How a nanobody sits on an ABM domain, one mutation at a time

The target is an ABM domain-containing protein from Burkholderiales, and the binder is a nanobody of 113 residues. Both are numbered sequentially along the chains shown here, so the nanobody's numbers may not match the usual antibody schemes.

Target sequence: MNITRINTFVAKDGMEKSLREFLVSIVPLVEQSQGCASCQLLQNQHKPNEFILIEAWDSVSAHKASLKNIPPEKFSVVAPMLANPPTGSYYAAQI

Starting nanobody: QVQLQESGGGLVQAGGSLRLSCAASGNSSSLALIGWYRQAPGKEREFVAAIFLSGYTNYADSVKGRFTISRDNAKNTVYLQMNSLKPEDTAVYYCASGFRTYWGQGTQVTVSS

The two are predicted to dock like this:
Amino acid sequence: MNITRINTFVAKDGMEKSLREFLVSIVPLVEQSQGCASCQLLQNQHKPNEFILIEAWDSVSAHKASLKNIPPEKFSVVAPMLANPPTGSYYAAQI
Amino acid sequence: QVQLQESGGGLVQAGGSLRLSCAASGNSSSLALIGWYRQAPGKEREFVAAIFLSGYTNYADSVKGRFTISRDNAKNTVYLQMNSLKPEDTAVYYCASGFRTYWGQGTQVTVSS
Repeated sequence: MNITRINTFVAKDGMEKSLREFLVSIVPLVEQSQGCASCQLLQNQHKPNEFILIEAWDSVSAHKASLKNIPPEKFSVVAPMLANPPTGSYYAAQI
Repeated sequence: QVQLQESGGGLVQAGGSLRLSCAASGNSSSLALIGWYRQAPGKEREFVAAIFLSGYTNYADSVKGRFTISRDNAKNTVYLQMNSLKPEDTAVYYCASGFRTYWGQGTQVTVSS
């Protein structure tokens, strides 16, 4: 069963470049996770402080299992860059 | 391919200073984030400091005010200036790109009391 995870990140003013670099650095970590088929980083062209990661996973369980291997410093490093806590949801393809 | 090579470790007395270097090569996205980690005997590898291509830096609480991370983008080299060293800072220090994605071989830092 395939599932799409979409995570949204919003940078504080002036932190857009740093947040992009952070997200670029975690894409390989996500792509190397068991059960991850792809990871794409996108920036909102109208709102350049807004980014999303679109992730394809074999299952919700695979994505949840990947969270257990997150380096603890990831959260402390990114938190000062963010305007809000990141958000995310699972999406199933309809067509 | 990313390659990371540490240097500058050694033996130093408490209160002293050392500067570590990390020579890096790879594509620009793999080198956007370079960090220092350390591992003391019998302990897990822990985060020390990170520097982004943008110049943004972040430090573990245990080293704030004593350690300074910097980078020379022309040389693709990241430095860790370690001042006011304590015996607790004794560890193998590793350079990494990304969040623990690629590792160097490590350099030993020993702080004697």

The nanobody sits across two helical stretches of the target, one running from Lys17 to Gln32 and the other from Glu73 to Met81. In its CDR2, Phe52 lies against the target's Glu21, Phe22, Val77 and Met81, Ser54 hydrogen-bonds to Ser18 and Glu21, and Tyr56 reaches Met15, Ser18 and Met81. In CDR3, Phe99 rests among Phe22, Ile26, Val77 and their neighbors, while Arg100 forms a salt bridge with Glu73. Tyr37, in the framework, also hydrogen-bonds to Glu73.

Structures and rankings alike come from computation: models generated each interface and a score judged it, with nothing measured in a lab. Each design is compared with the parent, meaning the best design so far.

What if the large aromatic ring in CDR2 becomes a smaller side chain, Phe52 to Leu? Phe52 touches the target's Glu21, Phe22, Val77 and Met81. The new design ranks better than the parent, and Leu52 is carried forward. Leu52 touches only Ser18 and Glu21, so the contacts don't explain the gain.

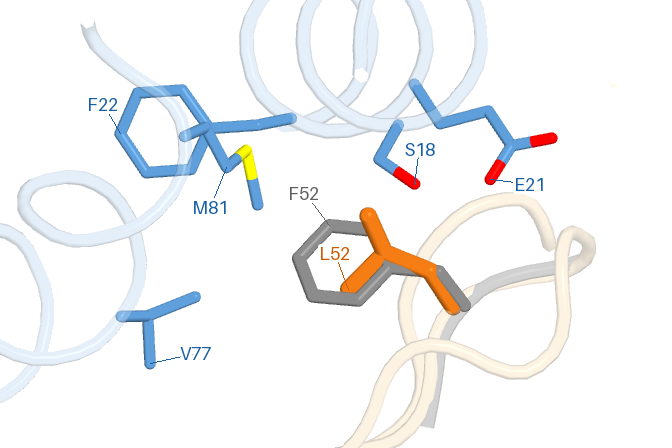
Phe52 to Leu, with the old side chain in gray, the new one in orange and the target's Ser18, Glu21, Phe22, Val77 and Met81 in blue. Here and below, any dashes link polar atoms that lie close in one sampled model; only those that persist from model to model count as bonds in the text.

Can three mutations spread over two loops work together: Leu52 to Val, Ser54 to Pro and Phe99 to Tyr? In the parent, Leu52 touches Ser18 and Glu21, Ser54 hydrogen-bonds to both of those residues, and Phe99 packs among Phe22, Ile26, Glu73, Lys74 and Val77. This design ranks far worse, and the parent stays. The model no longer places the nanobody with confidence, so there are no new contacts to read. Proline cannot offer the hydrogen bonds serine does, which may contribute, but the three changes can't be told apart.

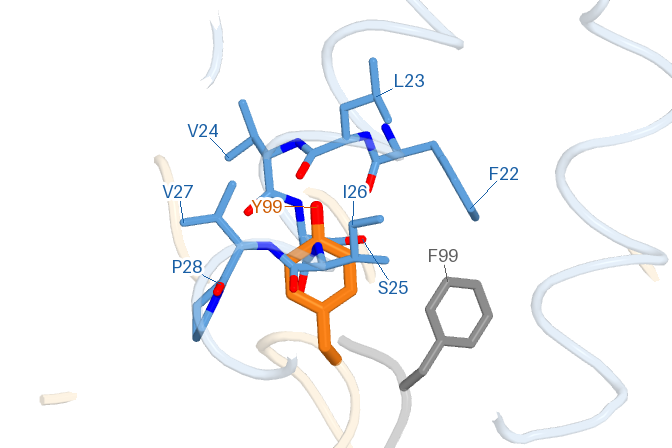
Phe99 to Tyr, laid onto the parent's pose, near the target's Phe22, Leu23, Val24, Ser25, Ile26, Val27 and Pro28.

How much rests on the charged residue in CDR3? Here Arg100, which pairs with the target's Glu73 and lies against Pro71, changes to Pro. By the score the result is far inferior to the parent, which is kept. Again the model finds no dependable placement. Proline carries no charge to answer Glu73, and that is a likely part of the loss.

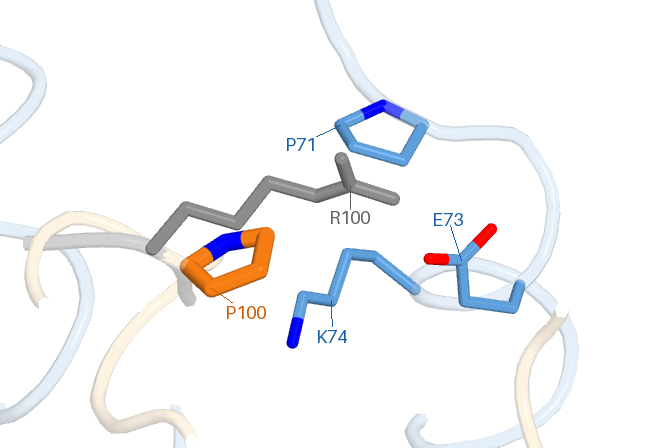
Arg100 to Pro, near the target's Pro71, Glu73 and Lys74.

What happens when three side chains are trimmed at once, Leu33 to Ala, Leu53 to Val and Tyr56 to Ala? Leu33 packs against Ser25, Leu53 hydrogen-bonds to Glu21 through its backbone, and Tyr56 covers Met15 and Met81 while its side chain hydrogen-bonds to the backbone of Val77. The trimmed design ranks far worse than the parent, which remains in place. No trustworthy pose comes out of the model. Alanine at 56 gives up both the ring and the hydroxyl, a plausible cause, though the trio hides each mutation's share.

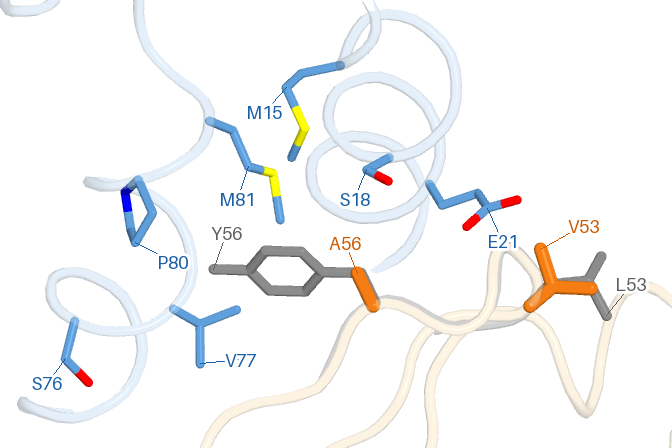
Tyr56 to Ala and Leu53 to Val, laid onto the parent's pose, near the target's Met15, Ser18, Glu21, Ser76, Val77, Pro80 and Met81.

Is there room for an aromatic ring in CDR1, with Ser29 to Phe? Ser29 only grazes the target's Val24. The two designs rank about level, so the parent is retained. Phe29 does settle on Val24 and Pro28, and Tyr56 picks up Ser18. The added greasy contact seems to bring little predicted benefit.

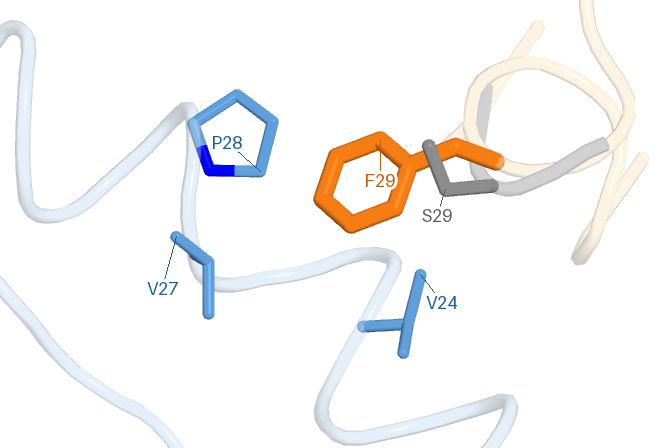
Ser29 to Phe, near the target's Val24, Val27 and Pro28.

And next door, what does Ser30 to Val do? Ser30 has no lasting contact with the target. The Val30 design is superior by the score and becomes the new parent. Val30 rests on Pro28 and Leu29, a sensible match of nonpolar surfaces. Nearby, Ser29 now hydrogen-bonds to the backbone of Val24 and Leu33 moves from Ser25 to Phe22, while Ala32 loses Glu21 and Phe99 loses Ile26.

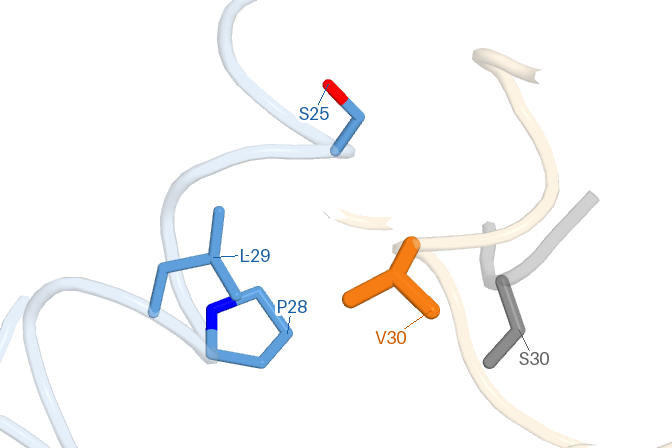
Ser30 to Val, near the target's Ser25, Pro28 and Leu29.

Could Leu53 to Phe, Ser54 to Ala and Phe99 to Ile improve things as a set? Leu53 scarcely meets Glu21, Ser54 touches Lys17 and hydrogen-bonds to Ser18 and Glu21, and Phe99 packs on Phe22, Pro71, Glu73, Lys74 and Val77. The set ranks worse than the parent, which carries on. Ala54 keeps its backbone hydrogen bond to Glu21 but, lacking a hydroxyl, loses those made by the side chain. Ile99 gives up Val77 and gains Ile26 and Leu29, while Phe53 gains a backbone hydrogen bond to Glu21. Elsewhere, Tyr102 drops its hydrogen bond to Gln32. Which mutation costs most is unclear.

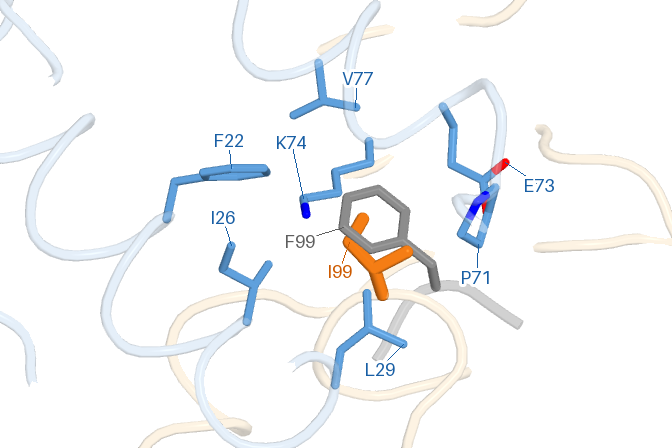
Phe99 to Ile, near the target's Phe22, Ile26, Leu29, Pro71, Glu73, Lys74 and Val77.

Would a positive charge facing Glu21 help? This design combines Leu53 to Arg, Ser54 to Tyr and Asn58 to Gly. Leu53 hardly contacts Glu21, Ser54 holds Lys17, Ser18 and Glu21, and Asn58 packs on Val77 and hydrogen-bonds to the backbone of Ser76. The combination is inferior to the parent by the score, and the parent stands. Arg53 does form a salt bridge with Glu21, but Tyr54 keeps only packing on Glu21 and Gly58 touches nothing steadily. The new charge pair may not repay the lost hydrogen bonds, though the mutations aren't separated.

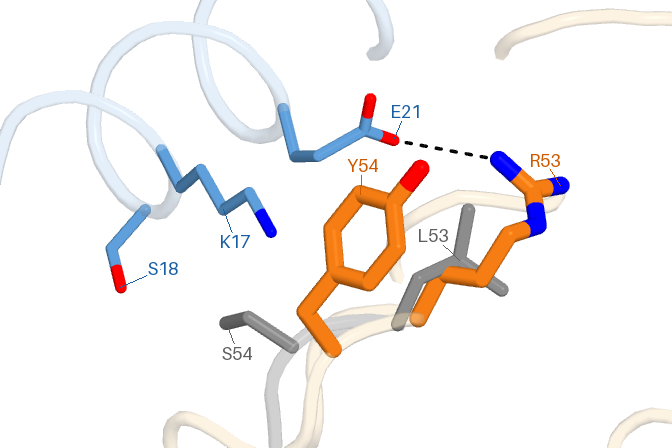
Ser54 to Tyr and Leu53 to Arg, near the target's Lys17, Ser18 and Glu21.

Does Ser29 to Phe fare differently now that Val30 is beside it? In this parent, Ser29 packs on Val24 and hydrogen-bonds to its backbone. This time the phenylalanine design ranks worse, and Ser29 stays. Phe29 still packs on Val24, but its side chain can't hydrogen-bond, and Val30 loses Leu29. That lost polar contact is a reasonable suspect.

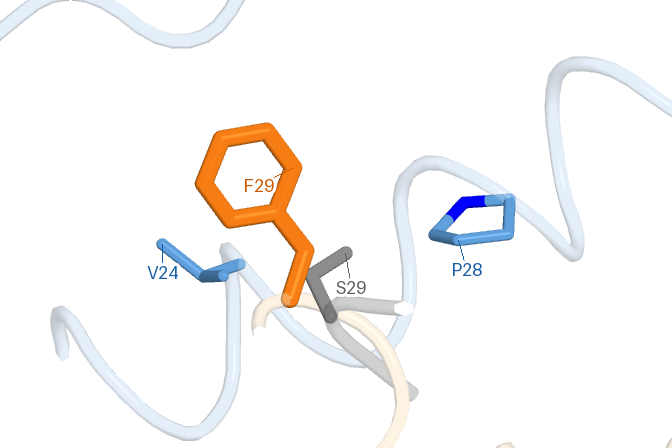
Ser29 to Phe, near the target's Val24 and Pro28.

Can a shorter polar residue stand in for the arginine, with Arg100 to Asn? Arg100 packs on Pro71 and forms the salt bridge with Glu73. The asparagine design ranks far worse than the parent, which holds its place. Asn100 only brushes Leu29 and Pro71. It is uncharged, so the salt bridge is gone, probably a major part of the cost.

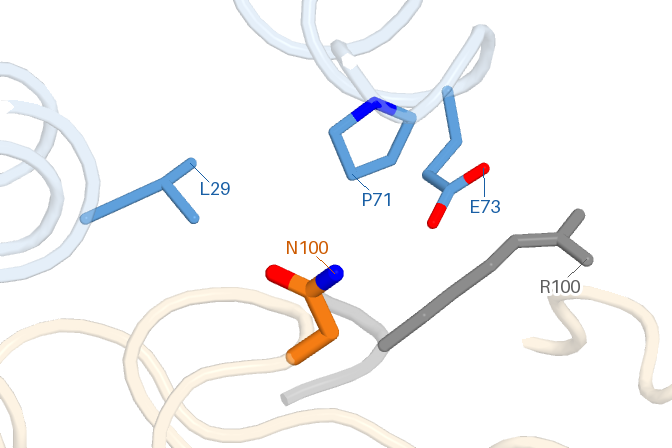
Arg100 to Asn, near the target's Leu29, Pro71 and Glu73.

What about a more nonpolar CDR1 together with a ring in CDR2: Ser29 to Pro, Ala32 to Ile and Leu53 to Phe? Ser29 packs on Val24 and hydrogen-bonds to its backbone, Ala32 slightly touches Glu21 and Ser25, and Leu53 skims Glu21. The trio ranks better, and all three mutations go forward in a new parent. Pro29 packs on Val24 and Pro28, and Ile32 on Glu21, Val24 and Ser25, while Phe53 still does little. Ser54 loses its hydrogen bond to Ser18. More nonpolar contact from CDR1 may explain the gain, but no single mutation can claim it.

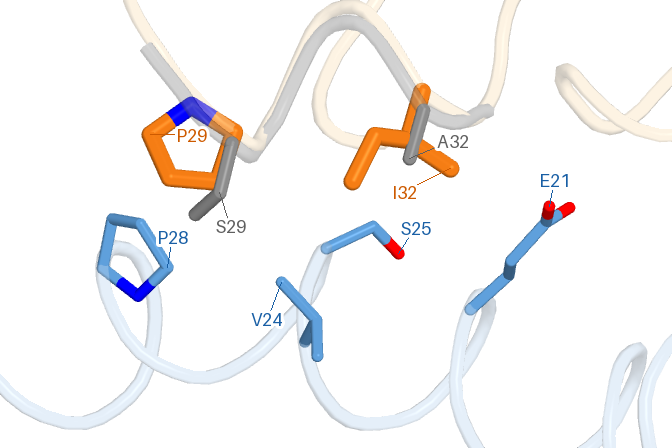
Ser29 to Pro and Ala32 to Ile, near the target's Glu21, Val24, Ser25 and Pro28.

Does position 52 need a side chain at all? Leu52 to Gly removes the one that rests on Ser18 and Glu21. The glycine design is far inferior by the score, so Leu52 remains. The model can't settle on a pose. Glycine leaves nothing there to pack, and it may also loosen the loop.

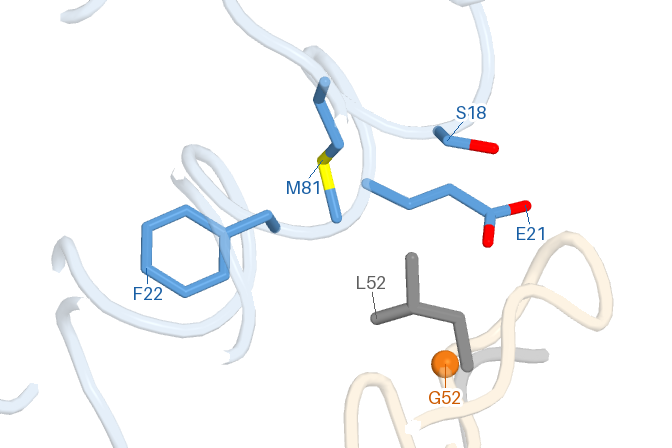
Leu52 to Gly, laid onto the parent's pose, near the target's Ser18, Glu21, Phe22 and Met81.

Can a nonpolar side chain replace the arginine, with Arg100 to Leu? The arginine still touches Pro71 and pairs with Glu73. With leucine the design ranks worse than the parent, which is kept. Leu100 holds no steady contact, Ser54 lets go of Lys17, and Tyr56 loses its hydrogen bond to the backbone of Val77. An uncharged side chain can't pair with Glu73, the likeliest reason.

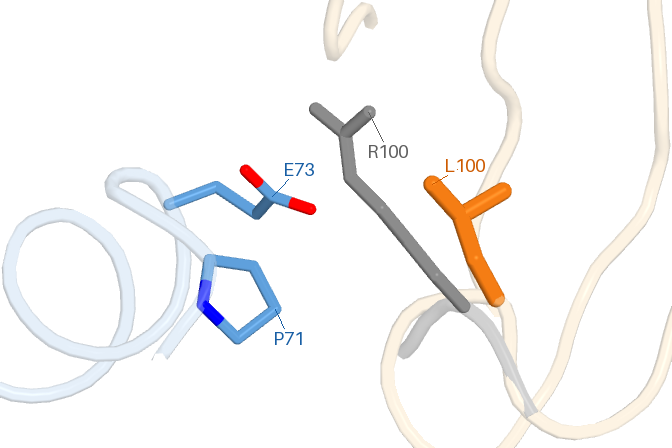
Arg100 to Leu, near the target's Pro71 and Glu73.

What does a ring do at the edge of CDR2, with Asn58 to Phe? Asn58 packs on Val77 and hydrogen-bonds to the backbone of Ser76. The score puts this design on a par with the parent, and Asn58 stays. Phe58 packs on Ser76, Val77 and Pro80 instead, so added nonpolar contact may roughly offset the lost hydrogen bond.

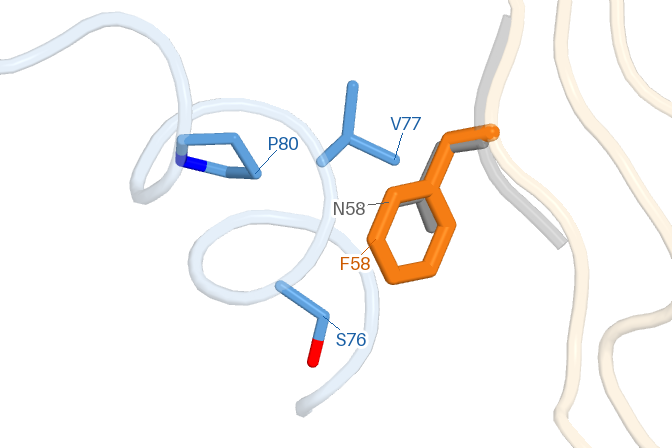
Asn58 to Phe, near the target's Ser76, Val77 and Pro80.

Would three more nonpolar side chains suit this surface: Leu52 to Phe, Tyr56 to Phe and Thr101 to Ile? Leu52 packs on Ser18 and Glu21, Tyr56 touches Met15, Ser18 and Met81 and hydrogen-bonds to the backbone of Val77, and Thr101 sits on Leu29. Together they rank far worse, leaving the parent unchanged. Phe52 regains Phe22, Val77 and Met81, and Ile101 keeps Leu29. Phe56, with no hydroxyl, loses the hydrogen bond, and Pro29 comes away from Val24 and Pro28. The lost hydrogen bond may matter, but the contacts alone don't account for so large a drop.

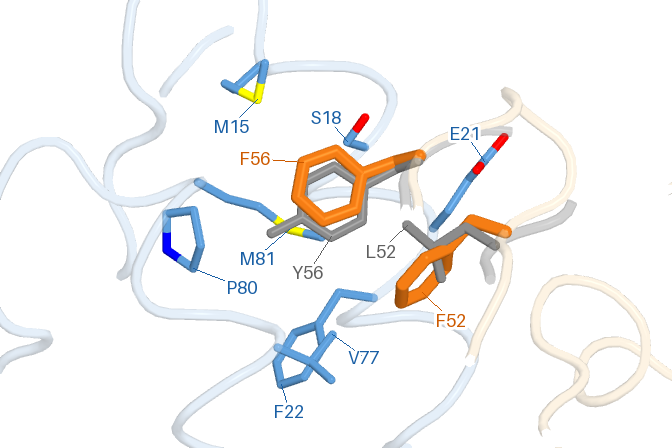
Tyr56 to Phe and Leu52 to Phe, near the target's Met15, Ser18, Glu21, Phe22, Val77, Pro80 and Met81.

Could a ring that also hydrogen-bonds do more at position 58, with Asn58 to His? The asparagine packs on Val77 and hydrogen-bonds to the backbone of Ser76. The histidine design ranks about the same, and the parent is not replaced. His58 keeps that hydrogen bond, adds one to the side chain of Ser76, and packs on Ser76 and Val77. Why the extra contact brings no predicted gain isn't clear from the model.

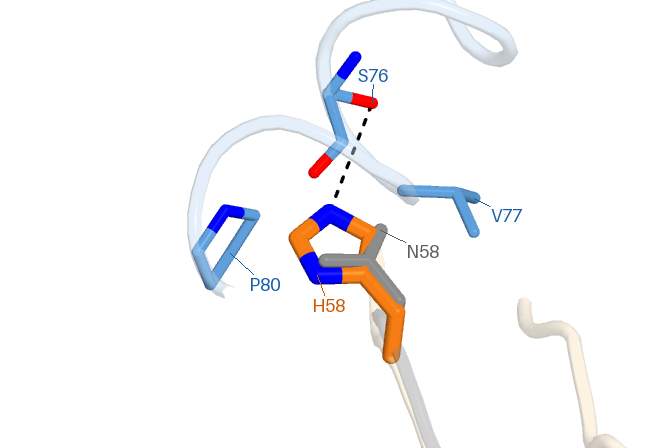
Asn58 to His, near the target's Ser76, Val77 and Pro80.

Is positive charge enough at position 100? Arg100 to Lys keeps the charge while changing the group that meets Glu73 and Pro71. The lysine design ranks worse, and Arg100 stays. Lys100 still packs on Pro71, but the model shows no salt bridge with Glu73. Lysine's different size and shape probably make it a poorer partner here.

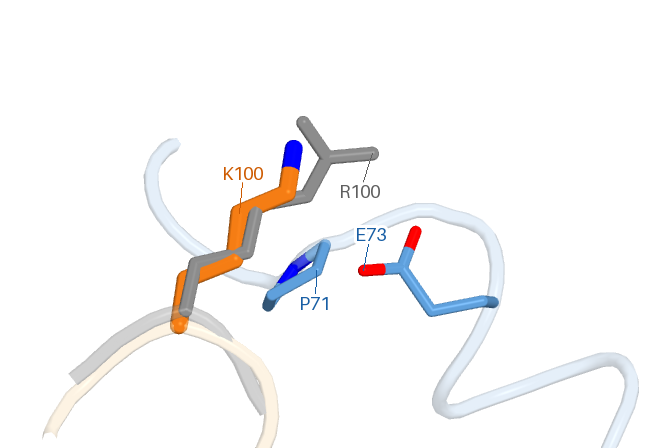
Arg100 to Lys, near the target's Pro71 and Glu73.

Can CDR3 take a side chain where it has none, with Gly98 to Asn? Gly98 just grazes Leu29. By the score this design is far inferior to the parent, and Gly98 is kept. Asn98 packs on Ser25 and hydrogen-bonds to its backbone, yet Pro29 loses Val24 and Pro28, and Val30 loses Pro28. The added bulk may disturb CDR1's fit.

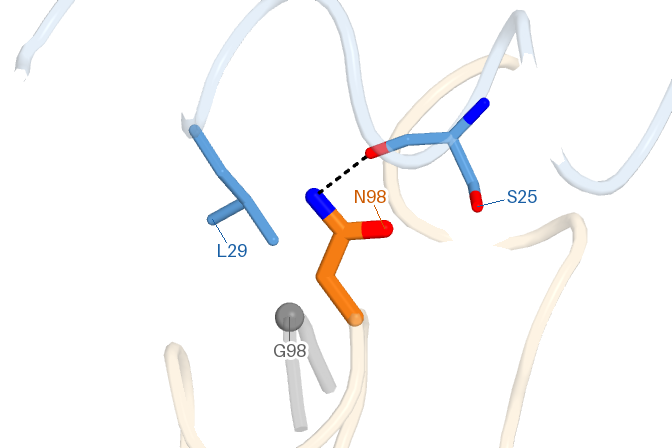
Gly98 to Asn, near the target's Ser25 and Leu29.

The best design overall therefore carries Ser29 to Pro, Ser30 to Val, Ala32 to Ile, Phe52 to Leu and Leu53 to Phe, and it ranks far better than the start.

Final nanobody: QVQLQESGGGLVQAGGSLRLSCAASGNSPVLILIGWYRQAPGKEREFVAAILFSGYTNYADSVKGRFTISRDNAKNTVYLQMNSLKPEDTAVYYCASGFRTYWGQGTQVTVSS

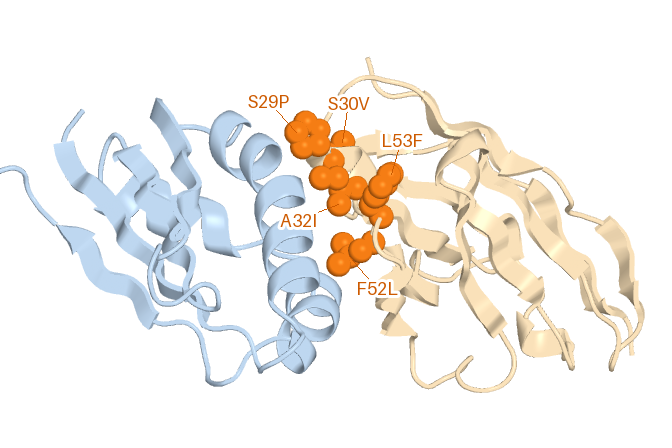
The whole final complex, with the target in pale blue, the binder in pale orange and the side chains that differ from the start as orange spheres.

What does this target want from a binder? The predictions favor arginine at position 100 most consistently: proline, asparagine, leucine and lysine each lose on their own, and none keeps the salt bridge with the target's Glu73. At position 52 they favor leucine, a mid-sized nonpolar side chain. It beats phenylalanine directly, and glycine is far worse.

CDR1 faces a nonpolar patch around the target's Val24, Pro28 and Leu29. Valine at 30 helps there by itself. Proline at 29 and isoleucine at 32 look favorable, but only as part of a trio with Phe53. Phenylalanine at 29 brings nothing at first and costs something once Val30 is in place, so more bulk is not always better.

Position 98 is best left as glycine. Position 58 is forgiving, since phenylalanine and histidine both match asparagine. Ser54, Tyr56 and Phe99 make many of the contacts with the target's Lys17, Glu21, Met81 and Phe22, and every design that changes them loses. Those changes always came in groups, so keeping a small hydroxyl at 54, a tyrosine at 56 and a phenylalanine at 99 is the cautious choice, not a proven need. Above all, the predictions advise against giving up the partner of Glu73 or emptying position 52.